Side-chain substitutions in a minibinder against an Appr-1-p processing protein

The target was an Appr-1-p processing protein from Spirochaetales, possibly a single domain of it.

Target sequence: MQNPIQINFEEIDSYIKLEFCYEALKTEFDIKEPTPNYASINDYLKQSDEILQDNIRNLILSKQLDEVEVYKKADVDRKLFSKIRTQPDYHPNKNTLLKLCLAMNLNTDETENLLKSAGYSLSKSLRSDLILRYCIGHKIFDVITVNQILDHYREKVI

Starting minibinder, 65 residues: QSELERRGRFLMRLYEQVQQAQAQTESPEESERLEKFKKKLEKVLKLMEELMAAEEEKKKKEESQ

Predicted structure:
Amino acid sequence: MQNPIQINFEEIDSYIKLEFCYEALKTEFDIKEPTPNYASINDYLKQSDEILQDNIRNLILSKQLDEVEVYKKADVDRKLFSKIRTQPDYHPNKNTLLKLCLAMNLNTDETENLLKSAGYSLSKSLRSDLILRYCIGHKIFDVITVNQILDHYREKVI
Amino acid sequence: QSELERRGRFLMRLYEQVQQAQAQTESPEESERLEKFKKKLEKVLKLMEELMAAEEEKKKKEESQ
Repeated sequence: MQNPIQINFEEIDSYIKLEFCYEALKTEFDIKEPTPNYASINDYLKQSDEILQDNIRNLILSKQLDEVEVYKKADVDRKLFSKIRTQPDYHPNKNTLLKLCLAMNLNTDETENLLKSAGYSLSKSLRSDLILRYCIGHKIFDVITVNQILDHYREKVI
Repeated sequence: QSELERRGRFLMRLYEQVQQAQAQTESPEESERLEKFKKKLEKVLKLMEELMAAEEEKKKKEESQ
């Protein structure tokens, strides 16, 4: 059942505050966290090594996604989506990739891995990126809803 | 949630290490730095406990529908 999730700004505030405080603590005192356990070695290696085009192709295949539905949901032009998938020399901007991540319902690890394959990241030191982490972690994939949250915090929309 | 639990255990170990270091240090500068670190650890741990409690309440509501 897909009832719309009510936006709980108090919870988002707490999440942002926690992550900023923890990042500040780690930076000030040079704390090194233990590496989290991955579900498999293949998940870890995949996260590290894929180029953007292969990553997108593998996600579409493994999740059995309809390419037309993906670019329409992401509000990405058909020709632009084709260029992103097929032209290794074309480098899309971060916001275009984020909209594709949301359209494919990617979790946090999948999103970070896709962004990394294009040279981007979700920083834990930027409020806009923390909001995206919160949304993705809570399965808020609707771009309109994500942009409402970003706008609430006076961050640029995607 | 499993990440928050793992992070919590890690930070509790650090907290214990700071308390041990405080008992052993004679340097006022080091004692002040350890107290500052301990206070910031306590704040992070409190925020984590609050967020985990909110997530547990949300999970209970979803299970009861």

The site was largely helical. The target's Tyr15, Leu18, Cys21, Tyr22, Leu25, Phe29 and Ile31 formed a hydrophobic strip, bordered by the acidic Glu11, Glu19, Glu28 and Glu33. The binder's second helix ran along this strip, while its first helix met Tyr22 and the stretch from Ile31 to Pro34.

All structures and binding changes here were computed, not measured, and reflect a model's view of each interface. Each trial made substitutions in the reference, meaning the best design up to that point.

Trial 1. The sequence containing R6V, L14I, V44A and E55F was predicted to bind far more loosely than the starting design. It yielded no reliable placement on the target, leaving only the old contacts to interpret. Binder Val44 had nestled among the target's Cys21, Tyr22 and Leu25, where the smaller alanine may have left a gap, although any of the four substitutions could have contributed.

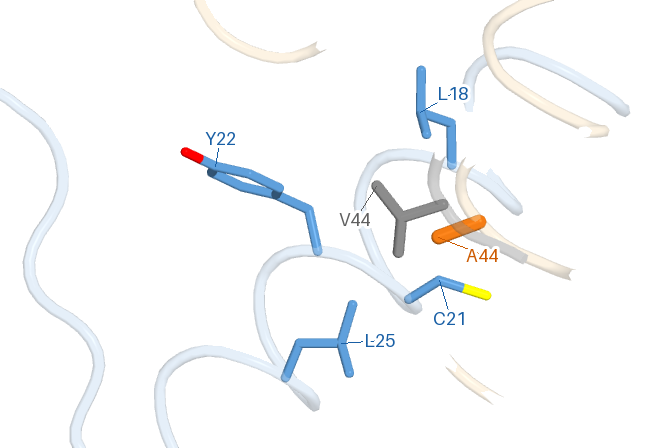
V44A is shown near target Leu18, Cys21, Tyr22 and Leu25, with the old side chain gray, the new one orange and target residues blue. These views use one predicted model apiece and draw its polar contacts as dashes; the text counts only contacts that most of the models share.

Trial 2. The variant with L4H, F10M, L11A and L51F was compared with the reference, and its predicted binding was far worse. Its position on the target was uncertain. In the reference, binder Phe10 lay against target Ile31, Glu33 and Pro34, Leu11 against Tyr22, and Leu51 against Tyr15. Reshaping these hydrophobic contacts together may have spoiled the fit of both helices.

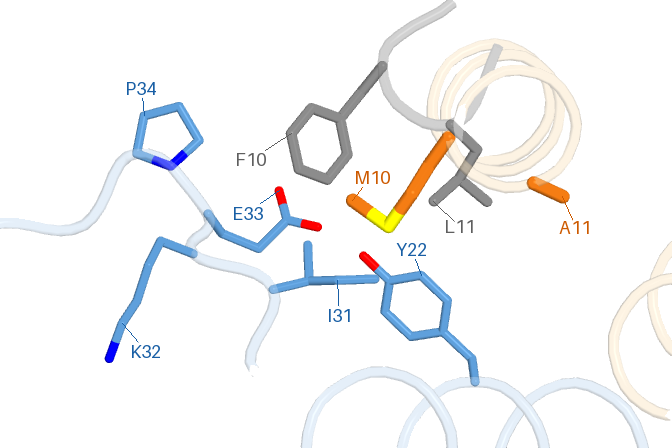
F10M and L11A are shown with target Tyr22 and Ile31 through Pro34.

Trial 3. Relative to the reference, F10H, L11F, F37W and K58H made the modelled interaction far weaker. No dependable complex emerged. Binder Phe37 had fitted against target Leu25, Phe29 and Ile31. Extra bulk there or at position 11, or a more polar ring at position 10, could have been responsible.

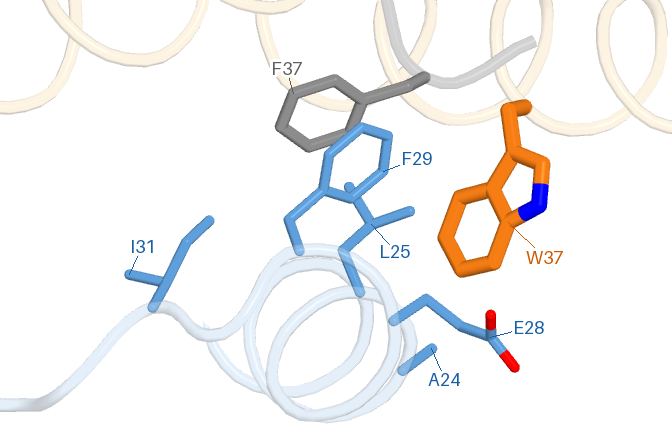
F37W is shown with target Ala24, Leu25, Glu28, Phe29 and Ile31.

Trial 4. The sequence containing L11P and K58R was predicted to bind more tightly, and it became the reference. Late in the second helix, Lys58 had only grazed target Glu11, whereas Arg58 lay against it and formed a salt bridge. Arginine's long reach and broad charged group suit a carboxylate partner. Pro11 kept the contact with target Tyr22, even though proline often strains a helix. Binder Met48 gained contact with Tyr22 as Arg7 lost it, and Ala54 reached target Glu11. The salt bridge was a plausible source of the gain, but the two substitutions were not tested separately.

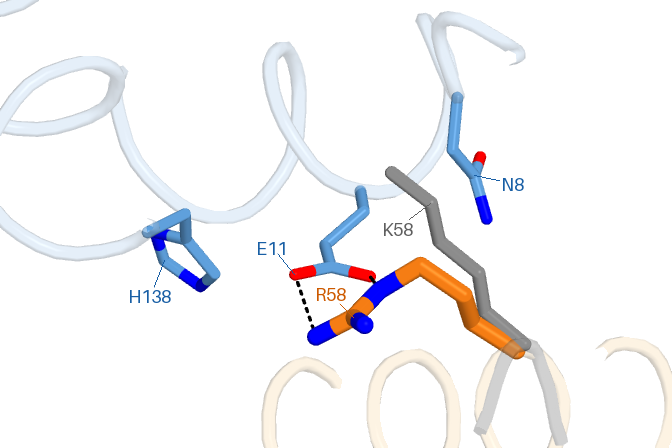
K58R is shown with target Asn8, Glu11 and His138, with the old binder overlaid on the new pose.

Trial 5. The variant with P11F, L47M, L51K and A54E was judged far worse in predicted binding, and it could not be placed with confidence. Binder Leu51 had touched target Glu11, Ser14 and Tyr15, so lysine may have put a charge where nonpolar packing was needed. Glu54 may also have been repelled by target Glu11, and the other two substitutions altered residues facing the hydrophobic strip.

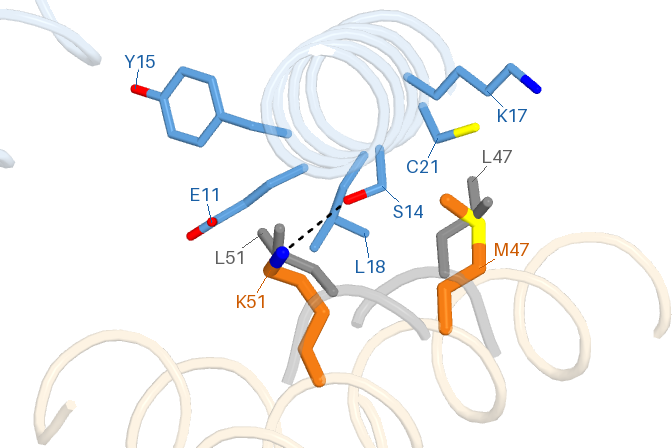
L47M and L51K are shown with target Glu11, Ser14, Tyr15, Lys17, Leu18 and Cys21.

Trial 6. Relative to the reference, R13Q and E55Q made the computed interaction neither stronger nor weaker, and they were not kept. Binder Arg13 had little to lose, having only brushed target Pro34. Gln55 still rested on target Glu11 and removed a close pairing of negative charges, which suggested that this repulsion had cost little.

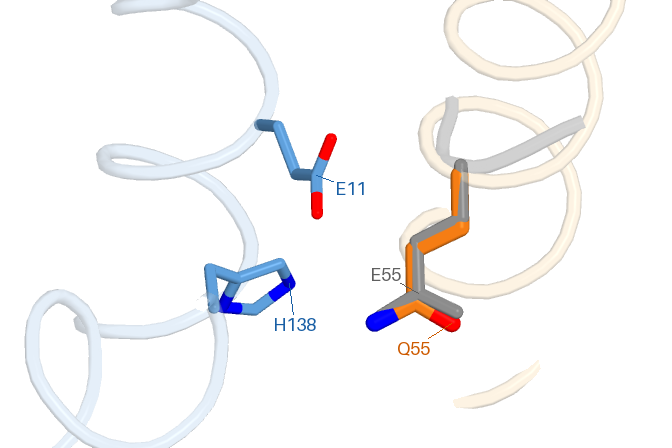
E55Q is shown with target Glu11 and His138.

Trial 7. The sequence containing A54L bound more tightly in the prediction and became the reference. Binder Ala54 had touched target Glu11, while the longer leucine reached Glu10. As the only substitution, it earned the credit. Glutamate has a nonpolar stem beneath its charge, and leucine probably made use of that surface.

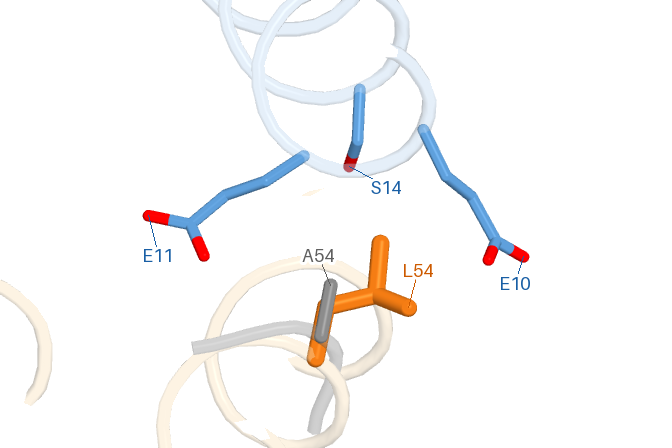
A54L is shown with target Glu10, Glu11 and Ser14.

Trial 8. The F37K variant was assessed against the reference, and its predicted binding was about equivalent. Lys37 gave up phenylalanine's contacts with target Leu25 and Ile31, kept Phe29 and added Glu28. Binder Leu14 and Leu41 gained contact with Phe29, while Phe10 lost target Glu33 and Pro34. These shifts apparently balanced out, and the reference stayed.

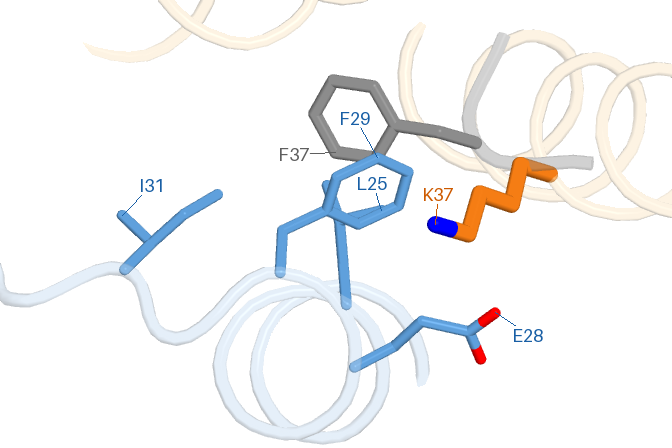
F37K is shown with target Leu25, Glu28, Phe29 and Ile31.

Trial 9. Together, K36M and F37K left the modelled interaction about as strong as before, and neither was kept. Met36 lost the salt bridge to target Glu28, and Lys37 touched only Phe29. Binder Leu14, Val18 and Leu41 gathered around Phe29, while the first helix lost contacts with target Ile31, Glu33 and Pro34. The salt bridge from position 36 appeared dispensable in this setting.

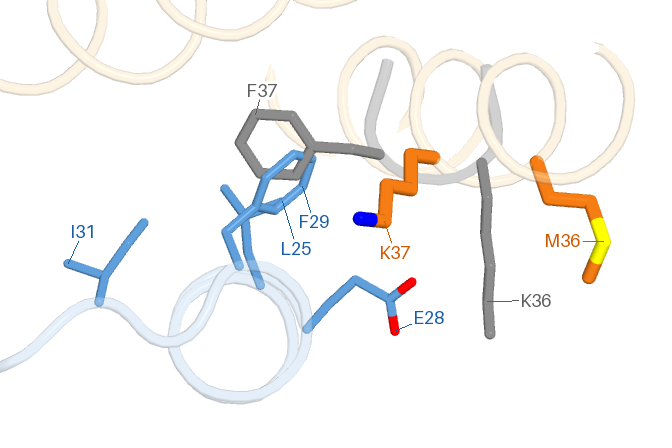
F37K and K36M are shown with target Leu25, Glu28, Phe29 and Ile31.

Trial 10. The sequence containing R33Q, F37M, L41F and M48F was predicted to bind more tightly, and all four substitutions entered the reference. Met37 retained only target Phe29, while Phe41 covered Leu25 and Ile31, where leucine had reached just Leu25. Phe48 presented a broad, rigid ring to target Leu18 and Tyr22, the same partners that methionine had. Gln33 made no lasting contact. Elsewhere, binder Lys40 gained target Phe29, and Leu51 gained Glu11. The redistributed aromatic bulk may have matched the hydrophobic strip better.

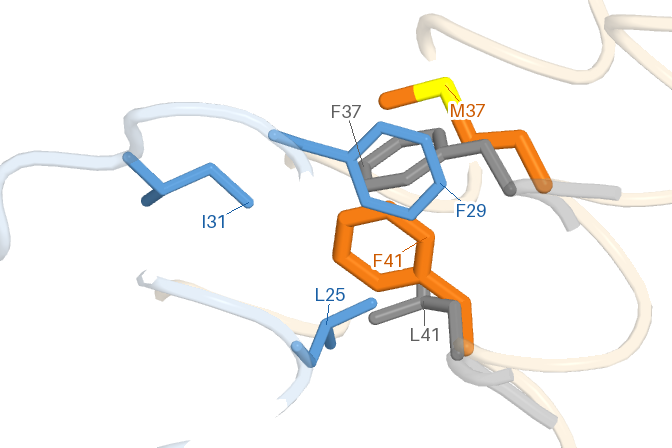
F37M and L41F are shown with target Leu25, Phe29 and Ile31.

Trial 11. The Q33R variant was judged equivalent in predicted binding, so Gln33 stayed. Neither side chain held a steady contact with the target, and binder Arg58 lost its packing against target Glu11 without evident cost. This reversal suggested that the preceding gain came from among the substitutions at positions 37, 41 and 48.

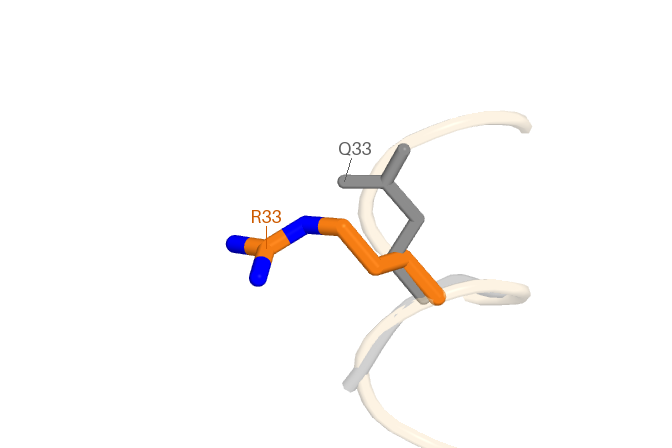
Q33R is shown, with no target residue near enough to draw.

Trial 12. Relative to the reference, R6A and L51I made the predicted interaction far weaker. Position 6 lost only a glancing contact with target Pro36. Ile51 kept target Ser14 and Tyr15 but exchanged Glu11 for Leu18, and binder Arg58 no longer lay against Glu11. That last change had been harmless in trial 11. Isoleucine branches nearer the backbone than leucine and may have fitted less well, although R6A could not be excluded.

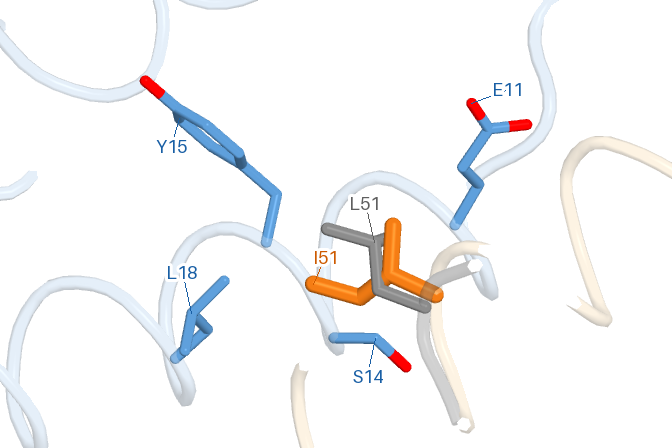
L51I is shown with target Glu11, Ser14, Tyr15 and Leu18.

Trial 13. The sequence containing R6N and F41Y was expected to bind with essentially unchanged tightness and was not adopted. Tyr41 met target Leu25 and Ile31 just as phenylalanine had, so the added hydroxyl seemed to be tolerated. Asn6 had no persistent partner on the target.

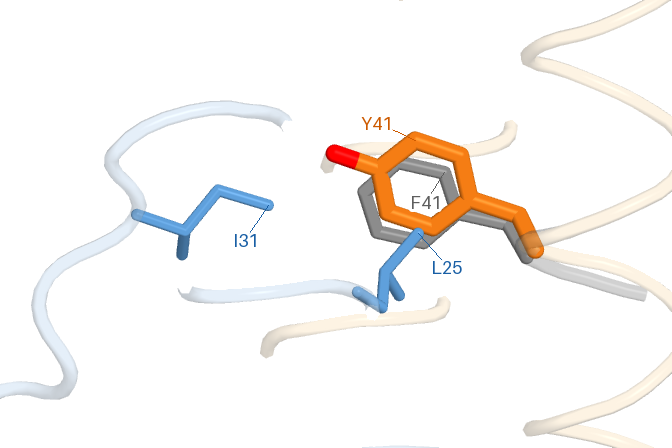
F41Y is shown with target Leu25 and Ile31.

Trial 14. The L47W variant was compared with the reference, and its computed binding was far worse. Tryptophan touched the same target residues as leucine, namely Lys17, Leu18 and Cys21, so the contacts alone did not explain the loss. Its large ring may have been too bulky for the middle of the interface.

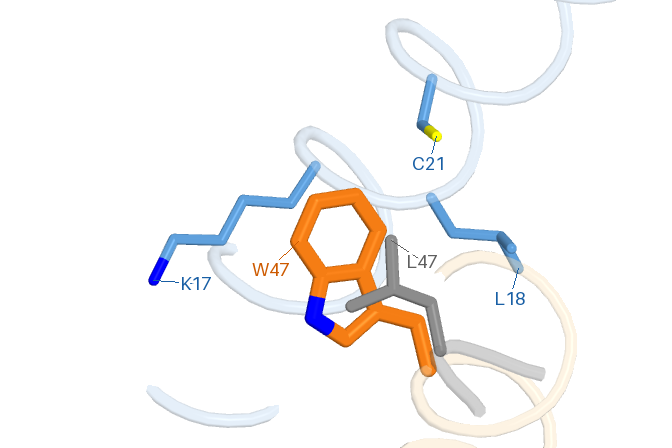
L47W is shown with target Lys17, Leu18 and Cys21.

Trial 15. Relative to the reference, L51I and E55K made the modelled interaction weaker. Lys55 formed a salt bridge with target Glu11 and preserved the hydrogen bond that Glu55 had made to His138. However, Ile51 again traded Glu11 for Leu18, and Arg58 again lost its packing on Glu11. This second loss with L51I strengthened the case against isoleucine, and the new salt bridge may have softened the effect.

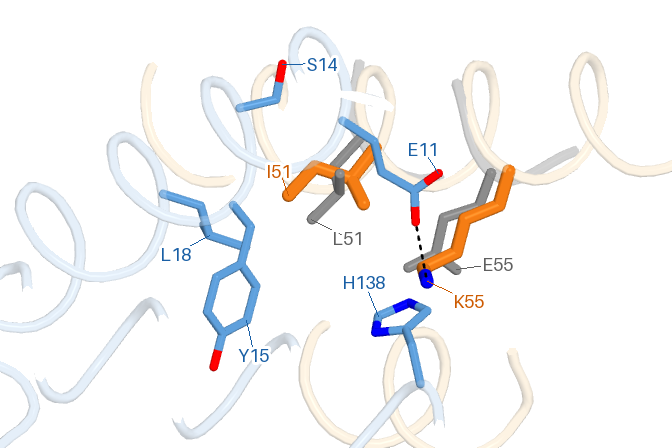
L51I and E55K are shown with target Glu11, Ser14, Tyr15, Leu18 and His138.

Trial 16. The sequence containing E55V was predicted to bind far more loosely, with no trustworthy bound arrangement. Binder Glu55 had rested on target Glu11 and hydrogen-bonded to His138. Unlike glutamate, glutamine or lysine, valine has a short side chain that cannot form hydrogen bonds, and it is less suited to a helix. Any of these differences might have outweighed the relief of charge repulsion.

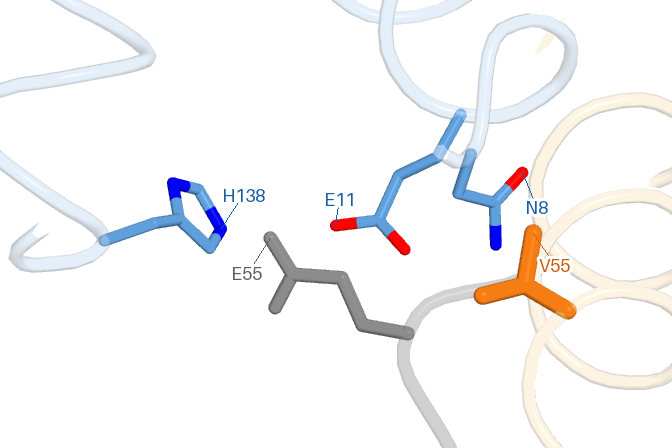
E55V is shown with target Asn8, Glu11 and His138, with the variant overlaid on the reference pose.

Trial 17. The variant with V44A and L47M was judged far worse in predicted binding, and its placement was unreliable. Binder Val44 and Leu47 had flanked target Cys21 and together covered Lys17, Leu18, Tyr22 and Leu25. Each substitution had appeared in an earlier large loss, which suggested a need for close fit here, although neither was tested alone.

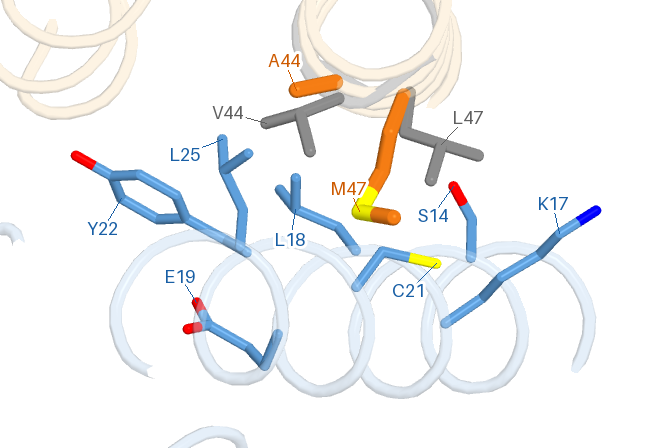
L47M and V44A are overlaid on the reference pose near target Lys17, Leu18, Cys21, Tyr22 and Leu25.

Trial 18. Relative to the reference, R6T made the computed interaction neither stronger nor weaker, and it was not kept. Threonine lost only arginine's marginal contact with target Pro36. Binder Arg6 therefore seemed unnecessary, which pointed further toward L51I as the cause of the loss in trial 12.

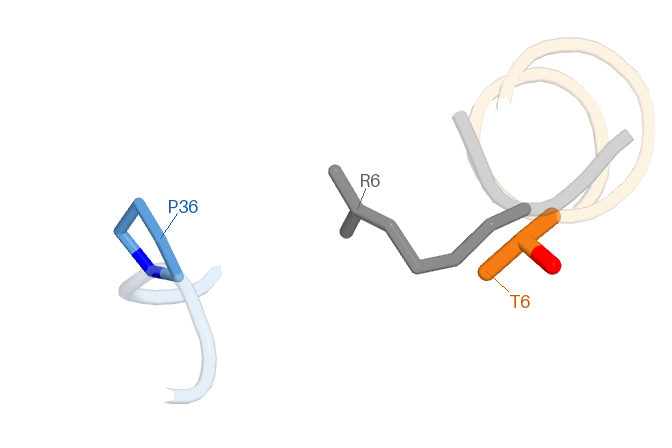
R6T is shown with target Pro36.

The best design overall came from trial 10 and carried L11P, R33Q, F37M, L41F, M48F, A54L and K58R. Its predicted binding was far better than that of the starting design, and its interface was modelled with confidence.

Final sequence: QSELERRGRFPMRLYEQVQQAQAQTESPEESEQLEKMKKKFEKVLKLFEELMALEEERKKKEESQ

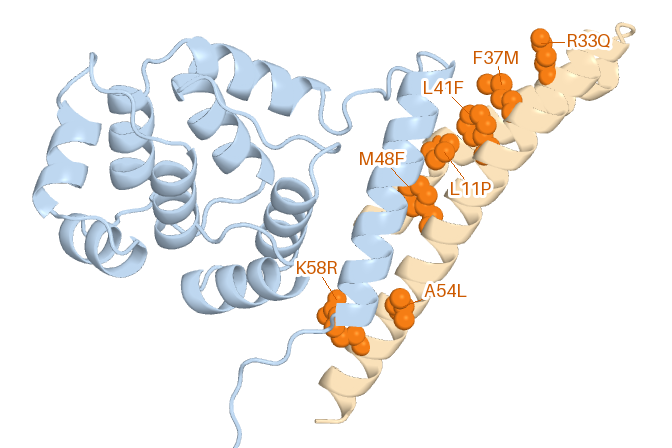
The final complex is shown with the target pale blue, the binder pale orange and the side chains that differ from the start as orange spheres.

For this target, the predictions favored a helix with closely fitted nonpolar side chains along the hydrophobic strip. Binder Val44, Leu47 and Leu51 appeared to carry the core, covering the target from Tyr15 to Leu25. Aromatic rings at positions 41 and 48 were favored in combination with Met37, and position 41 accepted either phenylalanine or tyrosine. From the first helix, Phe10 and Leu14 covered target Ile31, and Pro11 met Tyr22.

At the acidic border, the predictions favored Leu54 against target Glu10 and Glu11, a long polar side chain at position 55 near His138, and Arg58, introduced along with Pro11, paired with Glu11. Binder Arg7 and Lys40 kept salt bridges to target Glu19 and Glu28 but were never varied, while positions 6, 13, 33, 36 and 37 tolerated some change. The predictions argued directly against tryptophan at 47 and valine at 55. Less directly, because these only appeared alongside other substitutions, they argued against alanine at 44, methionine at 47 and every replacement tried for Leu51.